Interviewer: How does a binder cover a surface where greasy helical patches lie among charged side chains, beside an exposed stretch of backbone? That is the problem posed by this archaeal SprT-like domain-containing protein.

The target: MVILLKLLIKSVLNKGRKEWPTVSTRSGIEYFLSRLSCRYQIGPISVSIRSKIWIREWTNNPKAIACAWREDREMFAAFADSLVTPLHPKCLFLRSWKERNFLRAIIHEFVHLYLRTKHPHIVESHSPEFIAMELDLAREYGIFI

The starting minibinder: MSEYAKEVKETIRKIKDELLELHSKKDATKEEANALKEKIEEAIKNLKEWLEKNPDSEDKELVEINIFFLEWLIMAIEEKFDGDKLFN

Backbone model:
Amino acid sequence: MVILLKLLIKSVLNKGRKEWPTVSTRSGIEYFLSRLSCRYQIGPISVSIRSKIWIREWTNNPKAIACAWREDREMFAAFADSLVTPLHPKCLFLRSWKERNFLRAIIHEFVHLYLRTKHPHIVESHSPEFIAMELDLAREYGIFI
Amino acid sequence: MSEYAKEVKETIRKIKDELLELHSKKDATKEEANALKEKIEEAIKNLKEWLEKNPDSEDKELVEINIFFLEWLIMAIEEKFDGDKLFN
């Protein structure tokens, strides 16, 4: 269900604005990803916040601001410091472009890690399976009834 | 759910199906991708115009979230067909 990010955001809204900034840091990203990795049973993901320059050199992609990879049996995700933003408790449906890109980045990198772990036979990075899962999660966490 | 909300959900469903079909085609062209992007952009335009005319509607939140979702779909198309990978 849609529930983890929405519940996290709703919980922060109910508790007041001061708690929001602390949830949006590296530990907040780790918490959200740990809930997803638990739900989909793929193990822990190590999160780092890096410069855009580091990510673009690491990926050899001049536009990248997030990435995910596996090393041995460990999973990693990196997010550009300029991408990371507090998820303000004002309103889920009035999010800024920056907040929306941040939520998309988290879901996008998680789906890479999930497919590489559970379905390694799918070699295309942005396969039909990738986009289907990404859109399902996007609807769960970005759109509500 | 209002009649408008039902129409929006149906529009989103059709566009999602078209995007999944586009992504499944082995020989999908950039021209086909651009055609879907234009369709999505027109849908976004119509939803934004509706928001301007209906600022106090109970459906405002649903429309705004679906605009965000449609913008996500454009980025996914650009990622696959234009090589613009913000998320590697």

Designer: It has to bury hydrophobic surface while finding partners for polar groups. The structures and binding changes here are all computational predictions, not observations.

Interviewer: Binder Lys85, in the tail loop, touches target His126 and makes a backbone hydrogen bond to Asn61. Is K85Y deleterious to binding?

Designer: No, it is predicted to be advantageous, and it is kept. Tyrosine retains both contacts, perhaps offering the histidine a broader face. Binder Lys9 also gains contact with target Ile145.

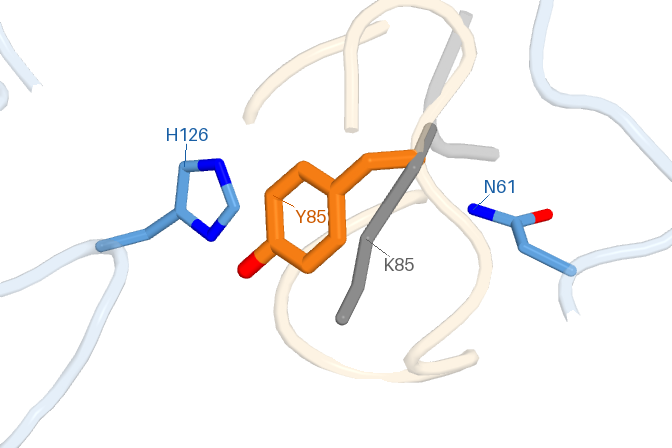
K85Y, with the old side chain gray, the new one orange, and target Asn61 and His126 blue. Only one of the repeated predictions is pictured each time, with dashes for its possible hydrogen bonds; some don't hold up in repeat predictions, and the text doesn't count them.

Interviewer: Binder Phe68, in helix 3, lies against target Trp97, Arg100, Arg104 and Ile143. Is F68D better, worse or a tie?

Designer: Far worse in the prediction, with no reliable placement of the binder. A small, charged side chain probably cannot replace the ring's packing.

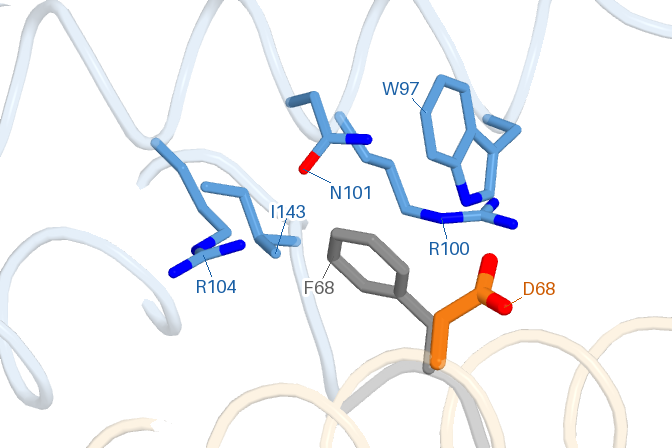
F68D laid onto the earlier pose, near target Trp97, Arg100, Arg104 and Ile143.

Interviewer: Binder Phe69 touches target Leu135 and Phe144, while the tail's Phe87 nestles among target Ile65, Arg104, Ala105 and His108. Does F69W/F87E change the binder's hold?

Designer: Yes, it is expected to lose much of its hold, and no trustworthy complex emerges. Burying a charge at 87 could be costly, but the substitutions cannot be judged separately.

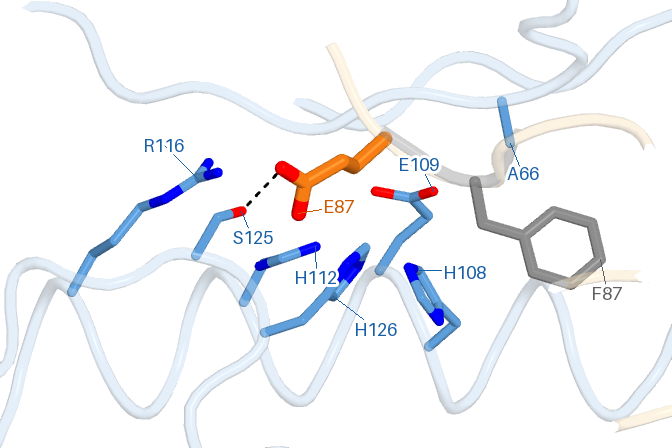
F87E near target Ala66, His108, Glu109 and His112.

Interviewer: Binder His23, in helix 1, rests on target Ile131. Is H23W a gain, a loss or neutral?

Designer: A predicted gain, carried forward. Tryptophan reaches target Pro128 as well as Ile131, so its larger ring probably buries more nonpolar surface.

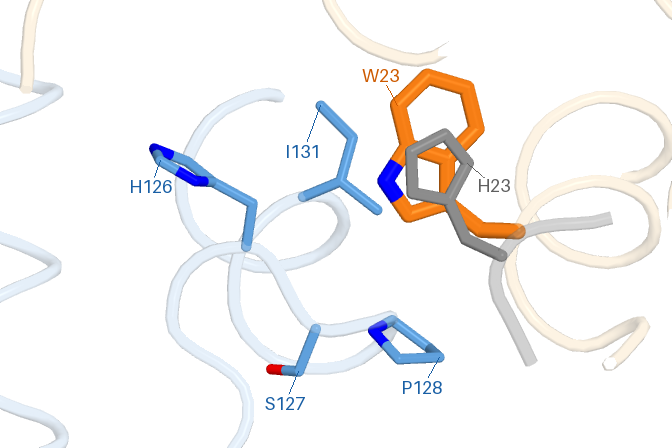
H23W with target Pro128 and Ile131.

Interviewer: Binder Lys80 grazes target Glu124, and binder Phe87 now also meets target Ala66 and Asn101. How does K80R/F87W rank against the running best?

Designer: Far below it, as modelled. Arginine finds no stable partner, and tryptophan keeps only the packing on target Ala66 and His108, losing the backbone hydrogen bond to the latter. The ring may be too bulky, though the arginine could contribute.

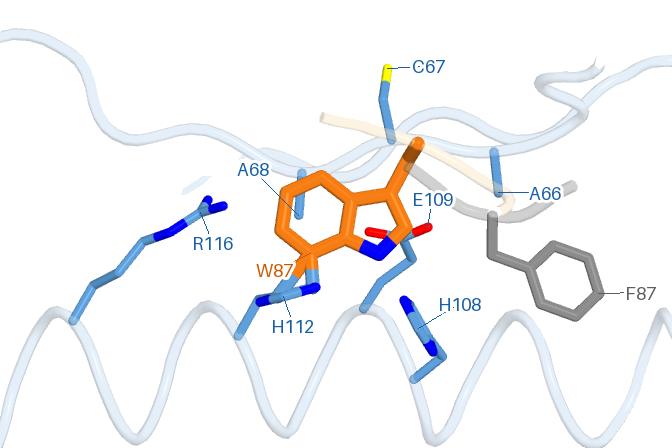
F87W near target Ala66, Cys67, His108 and His112.

Interviewer: Binder Trp72, in helix 3, contacts target Arg104, Glu134 and Ala138. Will W72F engage the target more strongly?

Designer: No, less strongly, by prediction. Phenylalanine keeps those partners and adds Leu135, but may fill the space less fully. Elsewhere, binder Leu19 gains target Ile131, and binder Phe87 loses target Asn101.

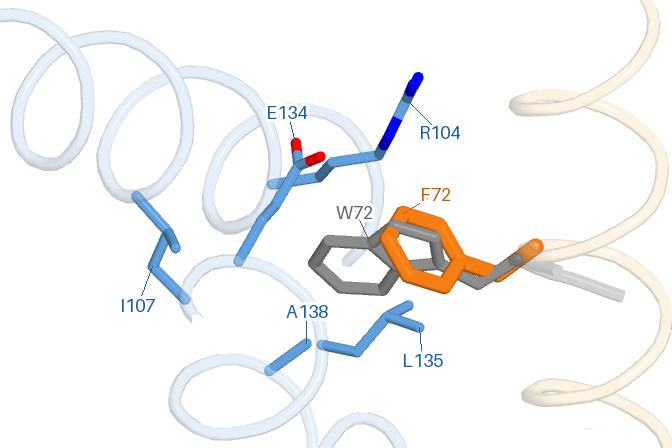
W72F with target Arg104, Glu134, Leu135 and Ala138.

Interviewer: Trp72 stays, then. Binder Leu86 packs against target Ile65 and pairs with its backbone. Is W72F/L86I deleterious?

Designer: Yes, it is computed to be. Isoleucine preserves both interactions, while binder Ile65 loses target Ile143. The tail substitution apparently fails to offset the smaller ring.

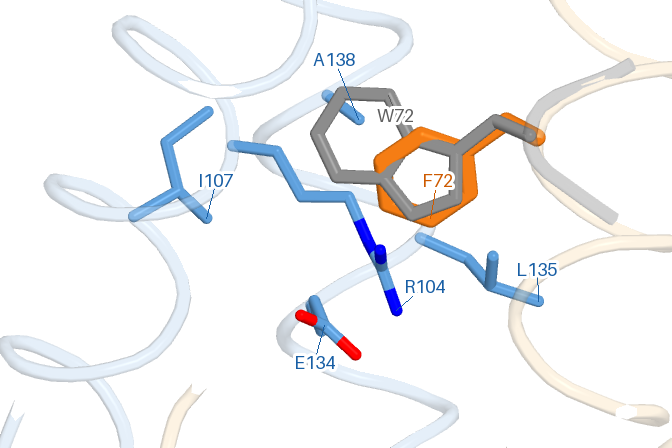
W72F, from W72F/L86I, beside target Arg104, Glu134 and Leu135.

Interviewer: Binder Ala76, a helical turn beyond Trp72, hardly reaches target Ile131. Is W72F/A76K better, worse or a tie?

Designer: Better in the prediction, and both substitutions are kept. Lysine lies along target Ile131 and forms a salt bridge with Glu134. Binder Leu20 also gains that isoleucine, and binder Asn88 adds a backbone hydrogen bond to target His126. Since W72F alone does worse, the credit goes to lysine, whose hydrocarbon stem and charged tip seem to suit this mixed patch.

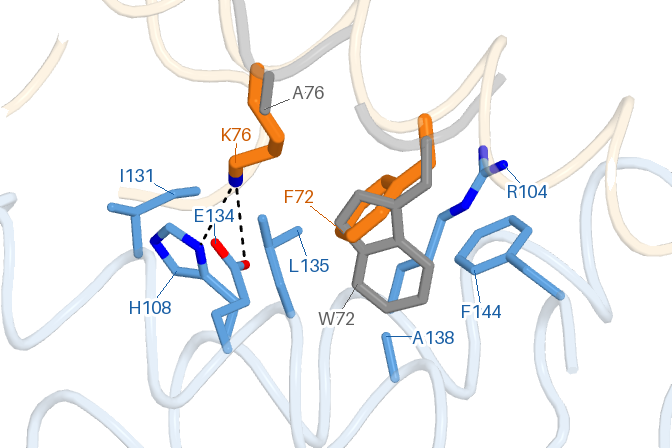
W72F/A76K with target Arg104, Ile131, Glu134 and Leu135.

Interviewer: Binder Tyr85 still meets target Asn61 and His126. With Y85H, does the binder hold on any differently?

Designer: Yes, its predicted hold falls sharply. The backbone bond survives, but the His126 packing disappears. The smaller, more polar ring probably covers that residue less well than tyrosine or a long lysine.

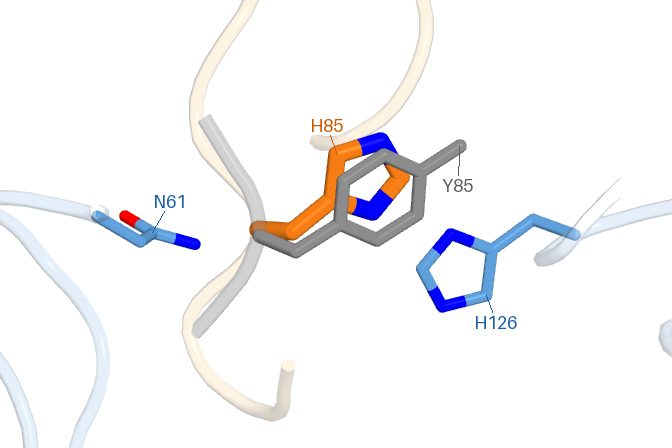
Y85H with target Asn61 and His126.

Interviewer: Binder Glu64, in helix 3, has no lasting target contact, and binder Phe68 now leans only on target Arg100. Is E64G/F68D a gain, a loss or neutral?

Designer: A computed gain, and both are carried forward. Glycine has no steady partner, while aspartate makes a backbone hydrogen bond to target Arg104. Removing one acid may make another nearby tolerable. But the binder has also changed since F68D alone fared so badly, so the cause of the reversal is uncertain.

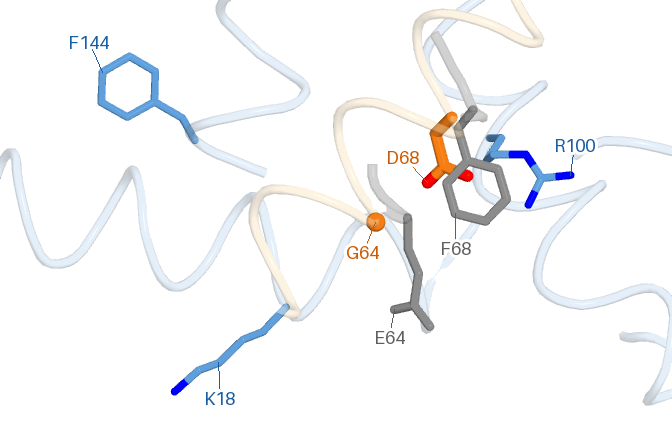
E64G/F68D with target Lys18, Arg100 and Phe144.

Interviewer: Binder Leu20, in helix 1, covers target Ile131 and Ala132, and binder Tyr85 lies against target His126. Where does L20Y/Y85F rank?

Designer: Below the running best, by prediction. Tyr20 trades target Ile131 for Leu135, which binder Lys16 loses as it nears the like-charged target Arg139. Phe85 keeps tyrosine's contacts. Either crowding at 20 or the missing hydroxyl at 85 could be responsible.

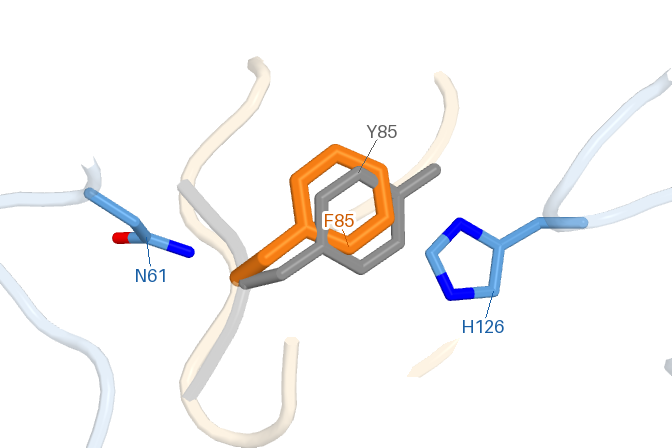
Y85F with target Asn61 and His126.

Interviewer: Binder Phe69 now sits against target Leu135 and Arg139. Will F69M let the binder engage more strongly?

Designer: No, weaker binding is expected. Methionine meets target Phe144 instead, and binder Ile12 and Asn66 both lose target Arg139. The ring may help organize this patch in a way methionine does not.

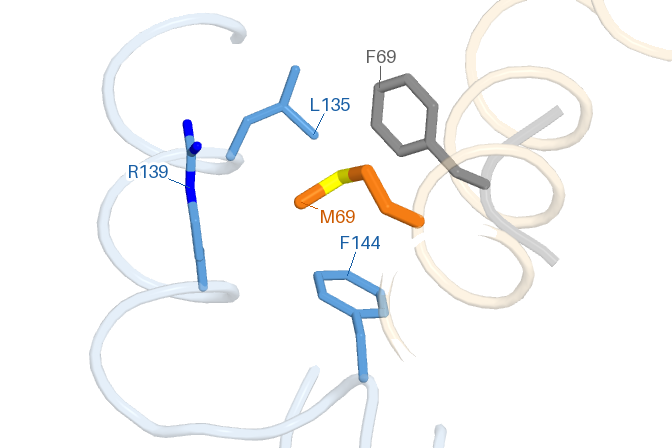
F69M with target Leu135, Arg139 and Phe144.

Interviewer: Binder Ser24, in helix 1, just brushes target Pro128. Is S24K deleterious?

Designer: No, it is predicted to be neutral, so serine stays. Lysine packs against the proline, but restraining a flexible chain may cancel the benefit.

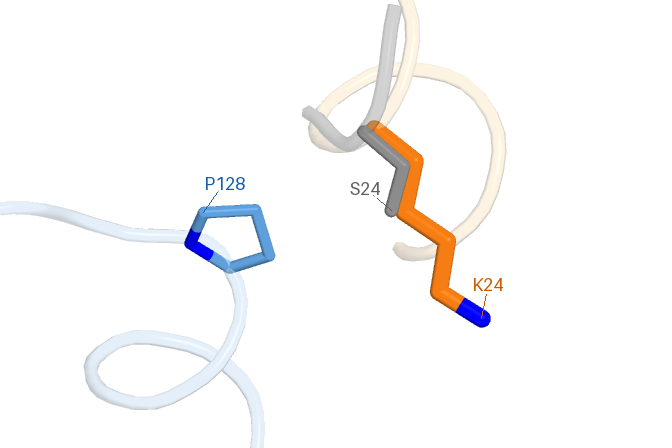
S24K with target Pro128.

Interviewer: Nearby, binder Leu19 skims target Ile131 and Leu135. Is L19I better, worse or a tie?

Designer: A modelled tie, and leucine stays. Isoleucine is equally peripheral, which probably explains it. Binder Asp68 exchanges its bond to target Arg104 for a salt bridge with Arg100.

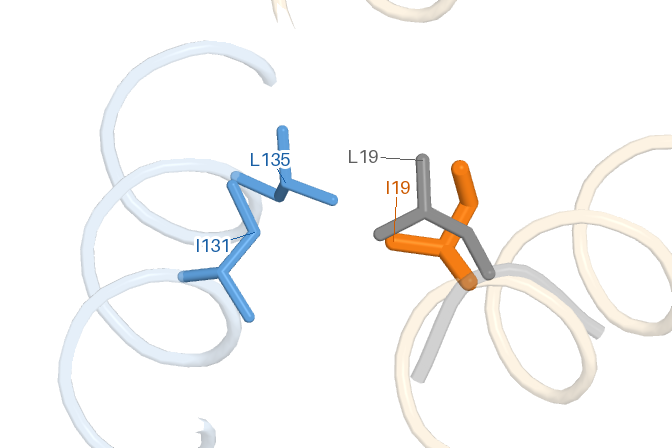
L19I with target Ile131 and Leu135.

Interviewer: Binder Phe69 touches target Leu135 and Arg139, and binder Phe72 spans target Arg104, Glu134, Leu135 and Ala138. Does F69G/F72Y alter the hold?

Designer: Not really, in the prediction, and the running best stands. Glycine makes little contact, but tyrosine hydrogen-bonds to target Glu134, and binder Ile12 and Lys16 pick up target Phe144. These gains may balance the interactions lost at target Asp136 and Arg139.

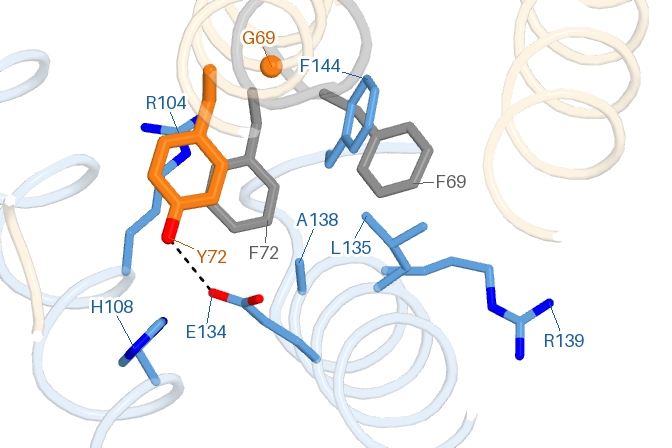
F69G/F72Y with target Arg104, Glu134, Arg139 and Phe144.

Interviewer: With binder Phe72 still spanning that patch, is F72I a gain, a loss or neutral?

Designer: A predicted loss. Isoleucine reaches only target Arg104, to which binder Asp68 loses its bond and binder Lys76 brings a like charge. The short, branched chain seems unable to bridge the two target helices.

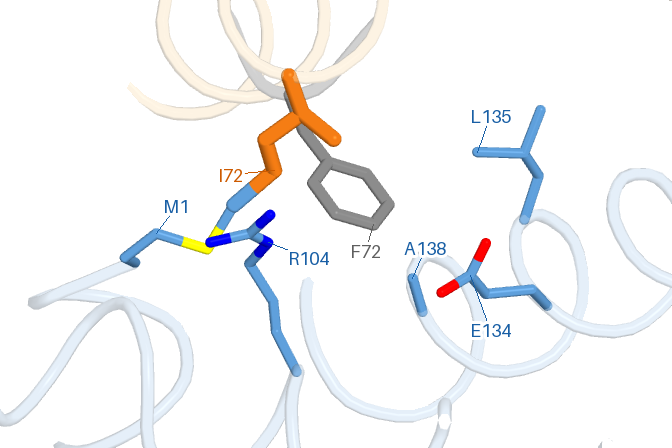
F72I with target Arg104, Glu134, Leu135 and Ala138.

Interviewer: Binder Asn66, in helix 3, hydrogen-bonds to target Arg139. How does N66M rank?

Designer: Below the running best, as computed. Methionine finds no lasting contact, and the arginine loses binder Ile12 and sits near the positive binder Lys16. It probably needs the amide oxygen as a partner.

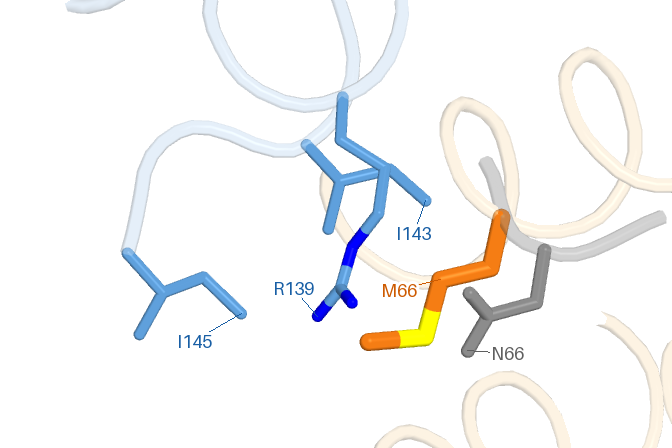
N66M with target Arg139, Ile143 and Ile145.

Interviewer: The binder's terminal Asn88 touches target Thr59 and Cys67 and hydrogen-bonds with Asn61, Ala66, His112 and His126. Will F72M/N88D, which also replaces the ring lying between the target helices, engage more strongly?

Designer: No, less strongly, by prediction. Aspartate keeps the tail's contacts, whereas methionine loses target Glu134 and Leu135. That suggests poorer packing, although the added charge may also matter.

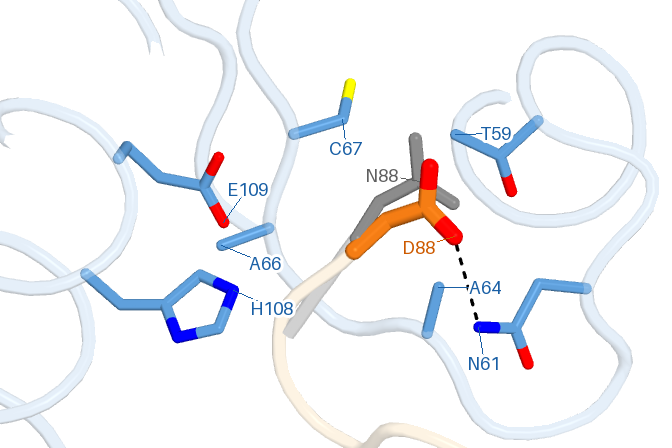
N88D with target Thr59, Asn61, Ala66 and Cys67.

Interviewer: Binder Leu20 still covers target Ile131 and Ala132. Is L20W deleterious?

Designer: Yes, severely so in the model. Tryptophan keeps target Ala132 but leaves Ile131 for Pro128 and Glu129. Binder Ile12, Lys16 and Asp68 each lose an interaction, suggesting that the bulk shifts both binder helices.

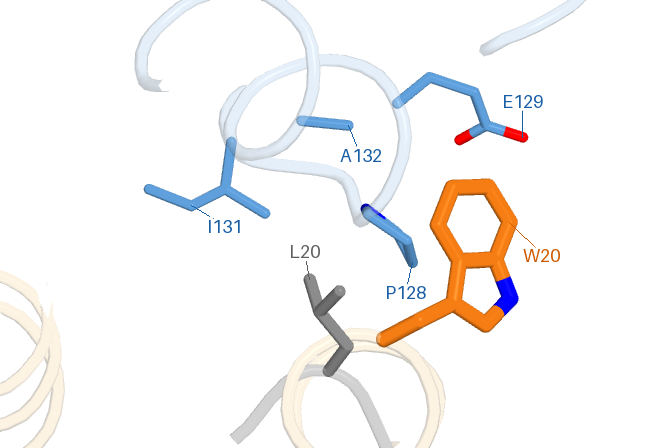
L20W with target Pro128, Glu129, Ile131 and Ala132.

Interviewer: Which design is best overall?

Designer: The one carrying H23W/E64G/F68D/W72F/A76K/K85Y. It is predicted to bind far better than the start, with a confidently modelled interface.

Its sequence: MSEYAKEVKETIRKIKDELLELWSKKDATKEEANALKEKIEEAIKNLKEWLEKNPDSEDKELVGINIDFLEFLIMKIEEKFDGDYLFN

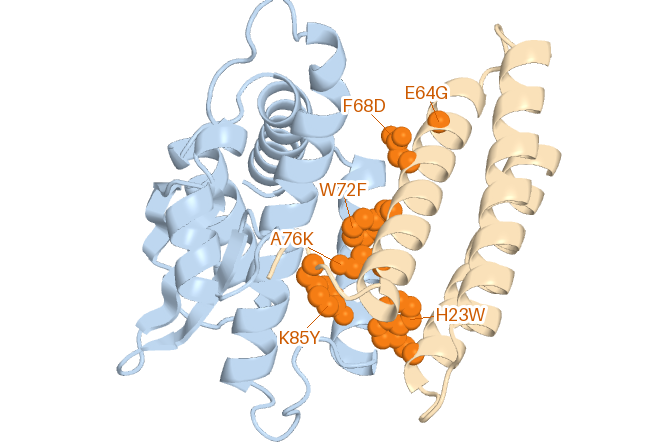
The final complex, with the target pale blue, the binder pale orange and the substituted side chains as orange spheres.

Interviewer: What does this target want from a binder?

Designer: In helix 1, the predictions favor a broad ring at 23 over target Pro128 and Ile131, with a moderately sized leucine at 20. In helix 3, they favor an aromatic at 72, a lysine at 76 for target Glu134, and a hydrogen-bond acceptor at 66 for target Arg139. Phenylalanine beats methionine at 69, though glycine is tolerated alongside tyrosine at 72. Aspartate at 68 is supported only with glycine at 64, in the later design.

In the tail, they favor tyrosine at 85 and phenylalanine at 87, with 86 and 88 pairing with the target's backbone. They argue against bulky rings at 20, isoleucine at 72, methionine at 66 and histidine at 85. Less certainly, because those substitutions come paired with others, they also disfavor charge or extra bulk at 87.